Nanobody design against ribosomal protein uL24

The binder covers a surface of the target where β-strands present a tryptophan, an isoleucine and two lysines, bordered by loops that mix hydrophobic and charged side chains. The target is large ribosomal subunit protein uL24 from a Chloroflexota bacterium, and the binder is a 121-residue nanobody.

Target sequence: MSNKMKLNDNVWVIAGKDIGKKGQIISIDLNKNKALVSGVNIIKRHQAPRSQSDPGGIIEKEAFIHCSNLKVICPSCDSPTRVGFRLLNDGKRARYCKIQKCNEVID

Starting binder: QVQLVESGGGSVQAGGSLRLSCAASGVSDSSSIMGWFRQAPGKQREFVAAINVRVGTTYYADSVKGRFTITRDNAKNTMYLQMDSLKPEDTAVYYCNANDISYPSTASDYWGQGTQVTVSS

Backbone model:
């Protein structure tokens, strides 16, 4: 799970209050298995004024969502998918789409 | 171009059933996820159900799980939402949705015009 998602992945939310939304991973916390996803899990936060051009107020920003609520959208078949790993010819590990009709490398 | 047309909305008493249809054109090459959202007056649009049209996996909001069933007829390119055990809280405009793979935002998806569902006590 923690190695299956990477920065800039497109993901689809499969559970929780944001189910049915999609977005791009903008930050990932591998230790806690959580991610920030653009447009997903938006919370309101009070921000104090910082300057004449930044008067503060209530702002909206993404909060972390657990990666178990997400699936990677495969760029080859455009489907939310489970991610597997395989060794490439140069010995590097690459992610692949587990959908049998696709089975393409994601990376 | 993608076009989505909903039908099957109407008025029913609580405990009743309705079946919504979404006829799609152009979506099979542009989307792998089709589904339904709904919006009650004064509320934000909320997810109802979705189906992955490539593999058949279905997803449901907790508020409808066990009562609603999403299916798709690939030959007719039509998606259905069977709504059973309807409650007044299900009253809303129901929108057919297909994801746009080019954009990582639900707001950029393809949407139908909506069909009204009214459930009276």
């Amino acid at each position: 799970m923690s190695n299956k998602m990477k920065l800039n992945d497109n993901v689809w939310v499969i559970a929780g209050k944001d189910i049915g939304k999609k977005g791009q991973i903008i930050s990932i916390d591998l230790n806690k298995n959580k991610a920030l996803v653009s447009g997903v899990n938006i919370i309101k936060r009070h921000q104090a004024p910082r300057s004449q051009s930044d008067p503060g107020g209530i702002i909206e920003k993404e909060a972390f969502i657990h990666c178990s609520n997400l699936k990677v959208i495969c760029p080859s078949c455009d489907s939310p998918t489970r991610v597997g790993f395989r060794l490439l010819n140069d010995g590097k590990r690459a992610r692949y789409c587990k959908i049998q009709k696709c089975n393409e490398v994601i990376d | 171009q993608v076009q989505l047309v909903e039908s099957g909305g109407g008025s029913v008493q609580a405990g009743g059933s309705l079946r919504l249809s979404c006829a799609a054109s152009g979506v099979s090459d542009s989307s792998s996820i089709m589904g339904w959202f709904r919006q009650a007056p004064g509320k934000q649009r909320e997810f109802v159900a979705a189906i992955n049209v490539r593999v058949g996996t279905t997803y449901y909001a907790d508020s409808v799980k066990g009562r609603f069933t999403i299916t798709r007829d690939n030959a007719k390119n039509t998606m259905y939402l069977q709504m059973d055990s309807l409650k007044p809280e299900d009253t809303a405009v129901y929108y057919c949705n297909a994801n746009d793979i080019s954009y990582p935002s639900t707001a950029s998806d393809y949407w139908g015009q909506g069909t009204q569902v009214t459930v009276s006590s």

All structures and binding outcomes here are computed predictions, and none comes from an experiment. Numbering runs sequentially along each chain and follows no antibody scheme. Each trial makes one replacement in the reference, the best design so far.

Trial 1. Carrying T57E, the binder is predicted to attach more firmly. Thr57 in CDR2 has no steady partner, whereas Glu57 forms salt bridges with target Lys71 and Arg82. A longer, acidic side chain seems well suited to this basic pair. Binder Ile101 also gains contact with target Trp12. The variant becomes the reference.

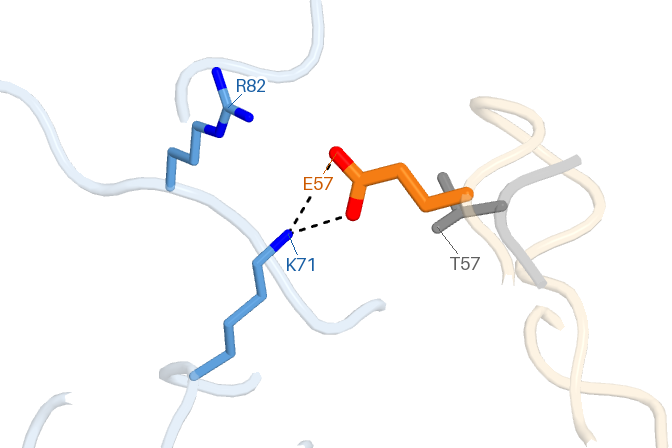
T57E, with the old side chain in gray, the new one in orange, and target Lys71 and Arg82 in blue. Dashes in these pictures mark polar contacts in a single prediction; only those that persist from model to model count as bonds in the text.

Trial 2. Modeled here is V53P, and it appears to impair binding. Neither residue at this CDR2 position holds a contact with the target, so the effect is probably indirect, through proline's constraint on the backbone. Binder Ser32 lets go of target Asp78 and Ser79, while binder Ile101 trades target Trp12 for Lys22. Val53 stays.

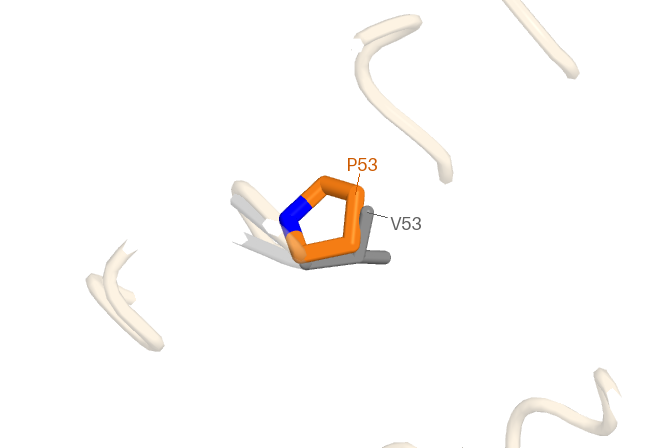
V53P, with no target residue close enough to draw.

Trial 3. The S32M replacement seems to hurt predicted binding badly. In the reference, Ser32 of CDR1 hydrogen-bonds to the backbone of target Asp78 and rests against Ser79. With methionine, the binder cannot be placed reliably. The long side chain may not fit against this loop, but no trustworthy contacts confirm that. The reference stands.

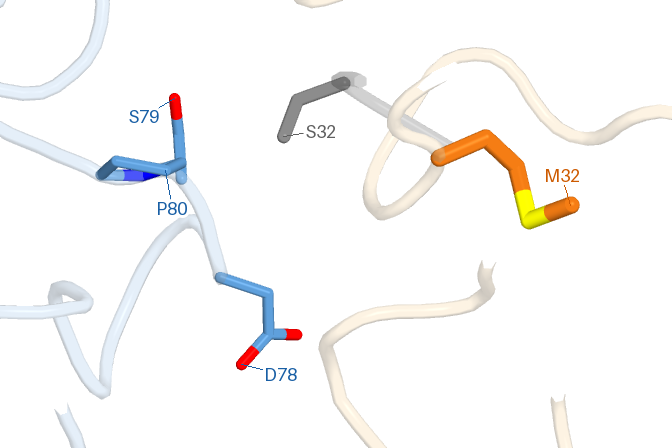
S32M beside target Asp78, Ser79 and Pro80.

Trial 4. The call for Y59N is that predicted binding is sharply down. Tyr59 in CDR2 lies against target Ile14 and hydrogen-bonds to Lys71. The variant yields no dependable pose. Asparagine can form hydrogen bonds, but presumably lacks the reach and packing surface of the ring. Tyr59 is kept.

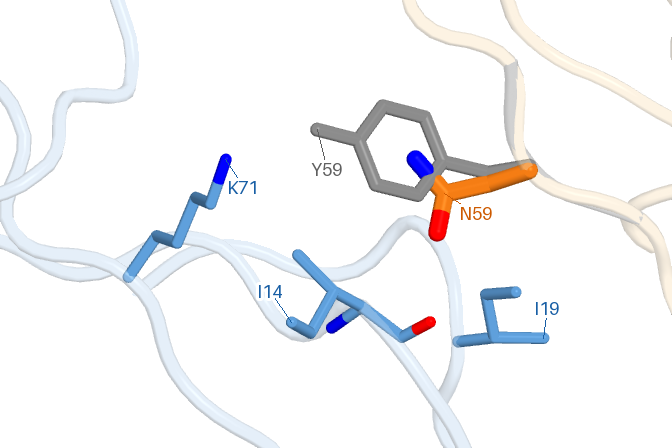
Y59N laid onto the earlier design's pose, with target Ile14, Ile19 and Lys71.

Trial 5. The replacement is N99R, and the computed verdict is destabilizing for binding. Asn99 in CDR3 touches target Trp12 and hydrogen-bonds to Lys22. Arginine exchanges both contacts for a hydrogen bond to the backbone of target Gly20, and its positive charge may sit poorly near the lysine. The variant is dropped.

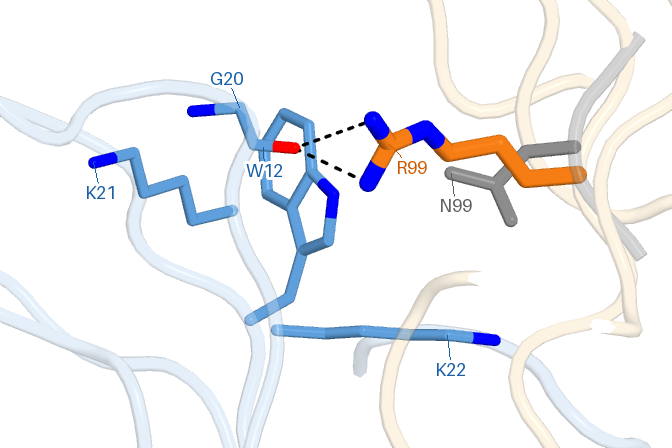
N99R with target Trp12, Gly20, Lys21 and Lys22.

Trial 6. The S102D mutant is expected to bind far less avidly than the reference. Ser102 in CDR3 only grazes target Asp78, and aspartate finds no lasting contact. Binder Glu57 loses its salt bridge to target Arg82, and binder Ile101 comes off target Trp12 and Ile73. New contacts, including a backbone hydrogen bond between binder Pro104 and target Gly23, evidently do not compensate. Repulsion from target Asp78 may drive the rearrangement. Ser102 stays.

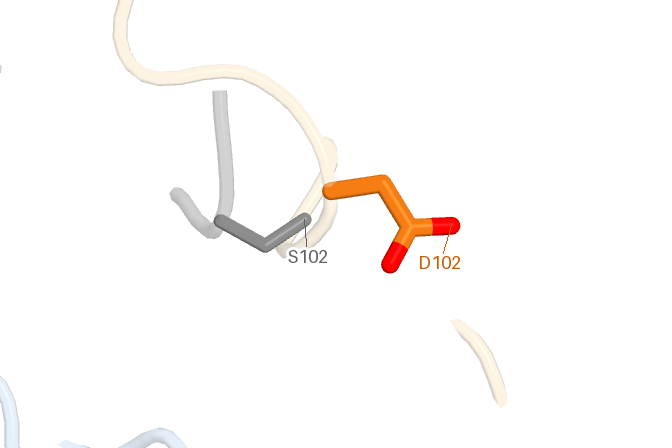
S102D, with the old binder laid onto the new pose and no target residue near enough to draw.

Trial 7. Carrying Y59K, the binder is predicted to attach much less firmly. The tyrosine that meets target Ile14 and Lys71 is removed, and no reliable pose emerges. Lysine would bring like charge toward target Lys71, but neutral asparagine also fares badly, so loss of the phenol ring is the likelier common cause. The reference is unchanged.

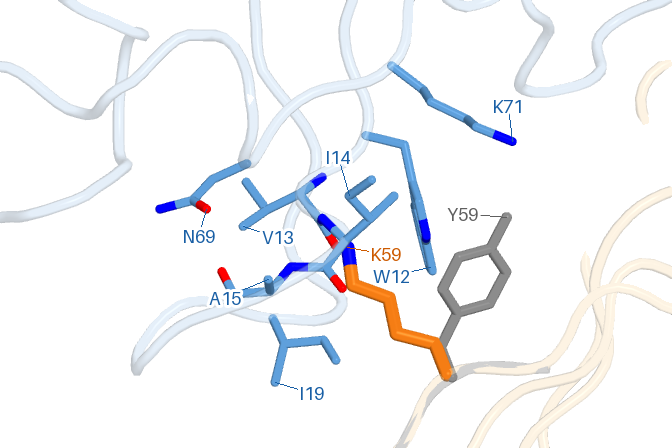
Y59K laid onto the earlier design's pose, with target residues including Trp12, Ile14, Ile19 and Lys71.

Trial 8. This trial models D109N, which appears to weaken binding. Asp109 in CDR3 forms a salt bridge with target Lys22, while asparagine holds no steady contact. Binder Ser108 picks up a hydrogen bond to that lysine instead. Since the replacement nearly preserves shape, the lost charge probably explains the result. Asp109 is retained.

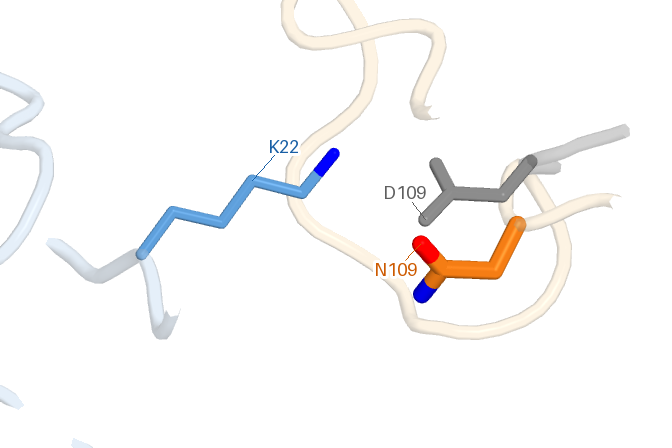
D109N with target Lys22.

Trial 9. The S32I replacement seems to do little to predicted binding. Isoleucine cannot make serine's hydrogen bond to the backbone of target Asp78, but it packs against Asp78 and Ser79, and binder Tyr103 gains contact with target Asn10. The added packing may roughly repay the lost bond. The reference keeps Ser32.

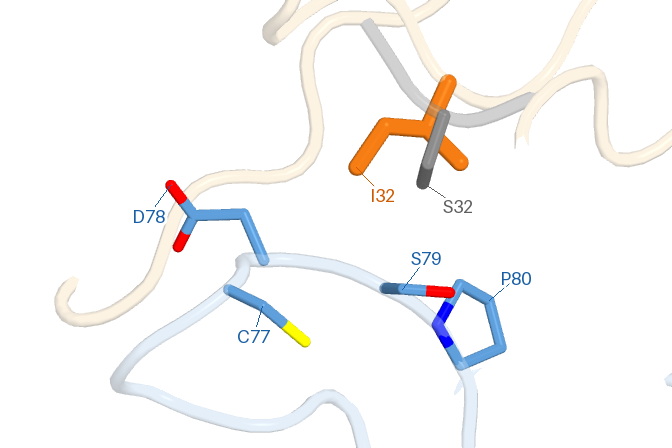
S32I beside target Cys77, Asp78, Ser79 and Pro80.

Trial 10. For S32H, the call is that computed binding is down. Histidine leans on target Asp78 but keeps neither the backbone hydrogen bond nor the contact with Ser79. Given that isoleucine is tolerated and methionine is not, shape seems to matter more here than polarity. The variant is set aside.

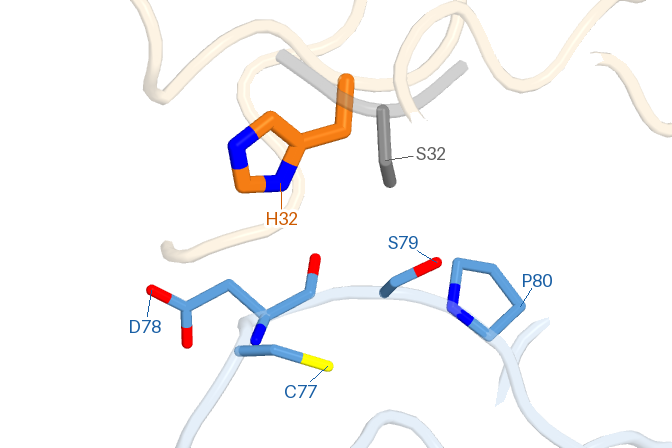
S32H beside target Cys77, Asp78, Ser79 and Pro80.

Trial 11. The replacement is I101L, and the computed verdict is stabilizing for binding. Ile101 in CDR3 sits against target Trp12, Ile73, Asp78 and Pro80. Leucine keeps the hydrophobic partners and exchanges Asp78 for Lys22. Moving the branch one carbon outward plausibly improves the fit to this patch and to the lysine's aliphatic stem. The new reference carries T57E and I101L.

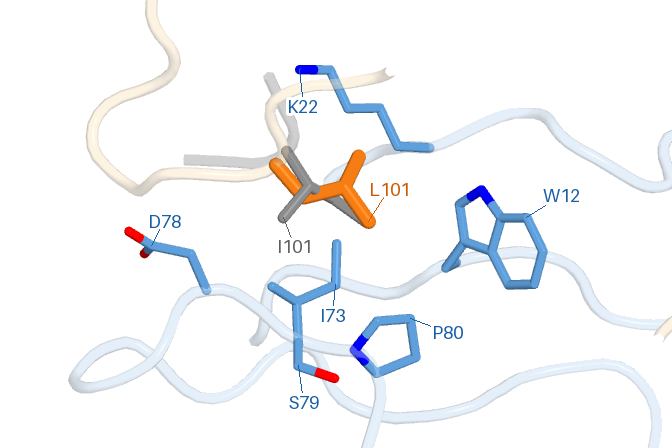
I101L among target residues including Trp12, Lys22, Ile73, Asp78 and Pro80.

Trial 12. The R54K mutant is expected to bind about as well as the reference. At this CDR2 position, arginine and lysine both hydrogen-bond to the backbone of target Cys77, so either donor seems to serve. Binder Ser102 loses contact with target Asp78 at no evident cost. The replacement is not carried forward.

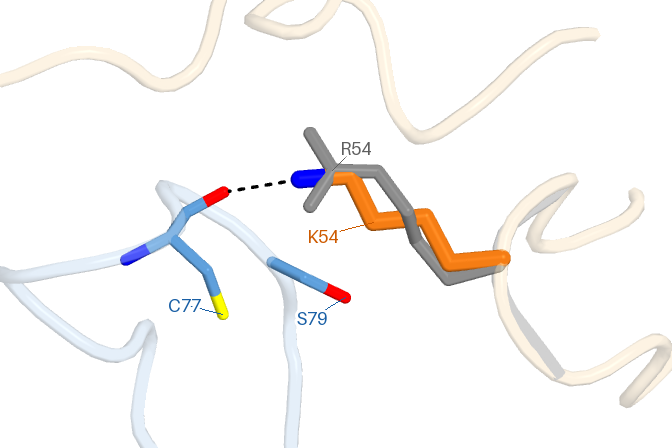
R54K with target Cys77 and Ser79.

Trial 13. Carrying S31R, the binder is predicted to hold the target far less firmly. Ser31 in CDR1 has no steady contact. Arginine forms a salt bridge with target Asp78, but the pose shifts. Binder Ser32 loses target Asp78 and Ser79, and framework Phe47 leaves target Ile19, which binder Phe37 and Arg45 now touch. The new ion pair apparently costs a better overall arrangement. Ser31 stays.

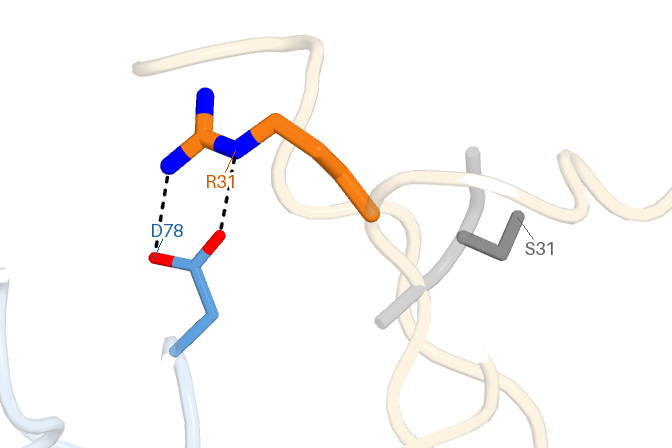
S31R with target Asp78, the old binder laid onto the new pose.

Trial 14. Modeled here is R54F, and it appears to enhance binding. Arginine's hydrogen bond to the backbone of target Cys77 gives way to a ring packed against target Ser79, Ile99 and Lys101. Binder Ser102 again loses target Asp78. Nonpolar packing seems worth more here than the bond either basic residue offers, and removing positive charge near target Lys101 may also help. R54F joins the reference.

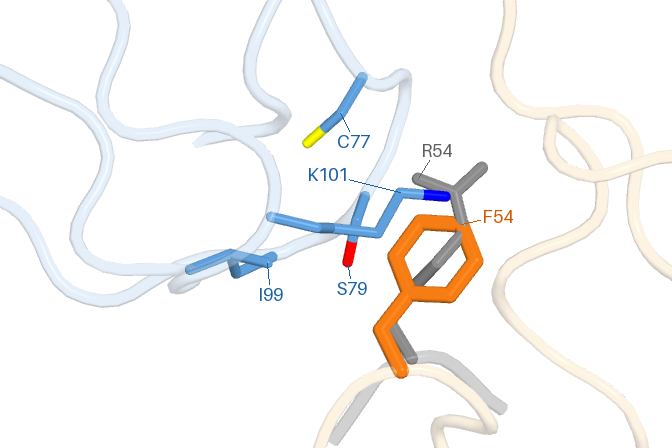
R54F with target Cys77, Ser79, Ile99 and Lys101.

Trial 15. The V55W replacement seems to hurt modeled binding severely. Valine and tryptophan at this CDR2 position both touch target Ile99, but with tryptophan, binder Phe54 loses its packing against target Ile99 and Lys101. The bulky indole probably crowds out its neighbor. Val55 is kept.

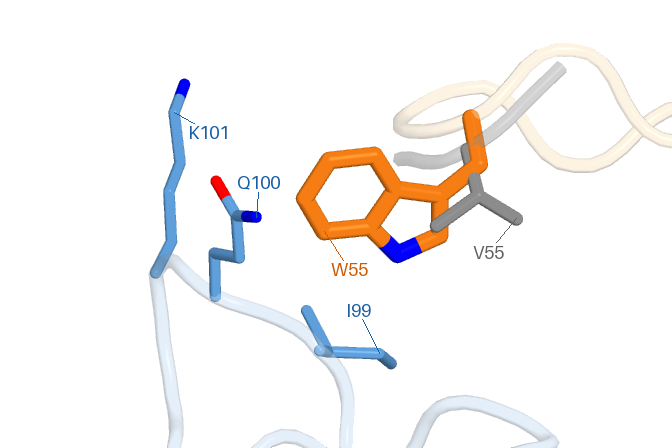
V55W with target Ile99, Gln100 and Lys101.

Trial 16. The call for V53P, now on the updated reference, is that predicted binding is down. Position 53 still has no steady contact with either side chain. Binder Ser32 again loses target Asp78 and Ser79, and binder Asn52 loses its hydrogen bond to the backbone of target Pro80. Gains elsewhere, including a bond from the binder's Phe54 backbone to target Lys101, appear insufficient. The recurrence suggests that proline alters how CDR1 and CDR2 meet this target loop. Val53 stays.

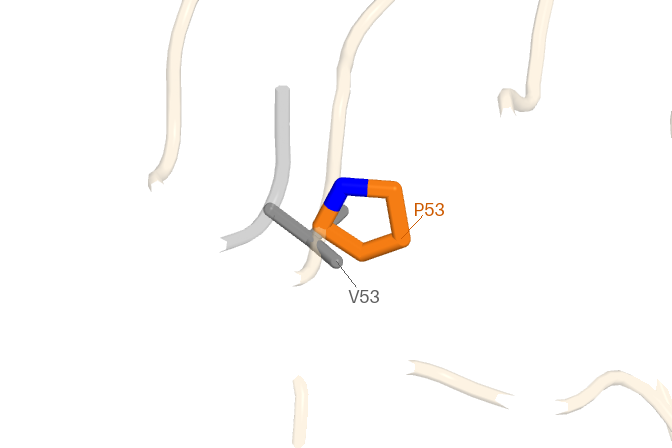
V53P in the updated reference, with no target residue close enough to draw.

The best design carries R54F, T57E and I101L. It is predicted to bind far better than the start, and its interface is modeled with confidence.

Final binder: QVQLVESGGGSVQAGGSLRLSCAASGVSDSSSIMGWFRQAPGKQREFVAAINVFVGETYYADSVKGRFTITRDNAKNTMYLQMDSLKPEDTAVYYCNANDLSYPSTASDYWGQGTQVTVSS

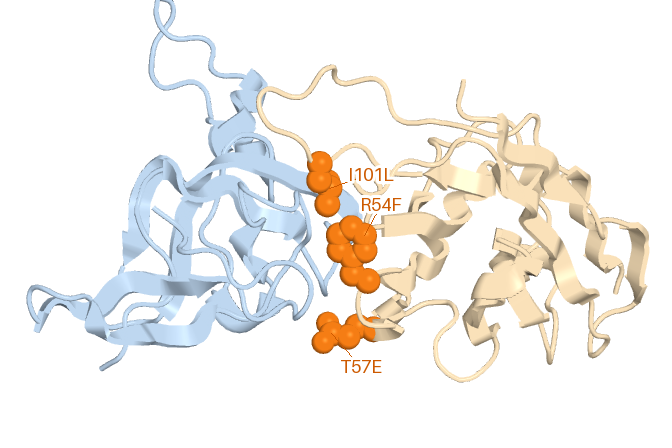
The whole final complex, with the target in pale blue, the binder in pale orange, and side chains that differ from the start as orange spheres.

The predictions favor a binder that covers the target's hydrophobic surface and answers the nearby positive charges. Binder Ile33, Ala50, Tyr59 and Leu101 gather around target Trp12, with leucine preferred to isoleucine at 101, while framework Phe47 covers target Ile19 and Gly20. Tyrosine suits binder position 59, where it both packs and hydrogen-bonds. Near target Ile99, the favored pairing is an aromatic ring at binder position 54 with a compact side chain at 55.

Among polar contacts, the predictions favor an acid at binder position 57, facing target Lys71 and Arg82. They also favor keeping binder Asn99 and Asp109 near target Lys22, although in the final model that lysine takes its hydrogen bonds from binder Ser105 and the Asp100 backbone. Binder Ser32 and Asn52 hold the target loop from Asp78 to Pro80, with isoleucine tolerated at 32. The binder replacements they disfavor are methionine or histidine at 32, proline at 53, tryptophan at 55, asparagine or lysine at 59, aspartate at 102, loss of the charge at 109, and arginine at 31 or 99, even where it makes a new contact.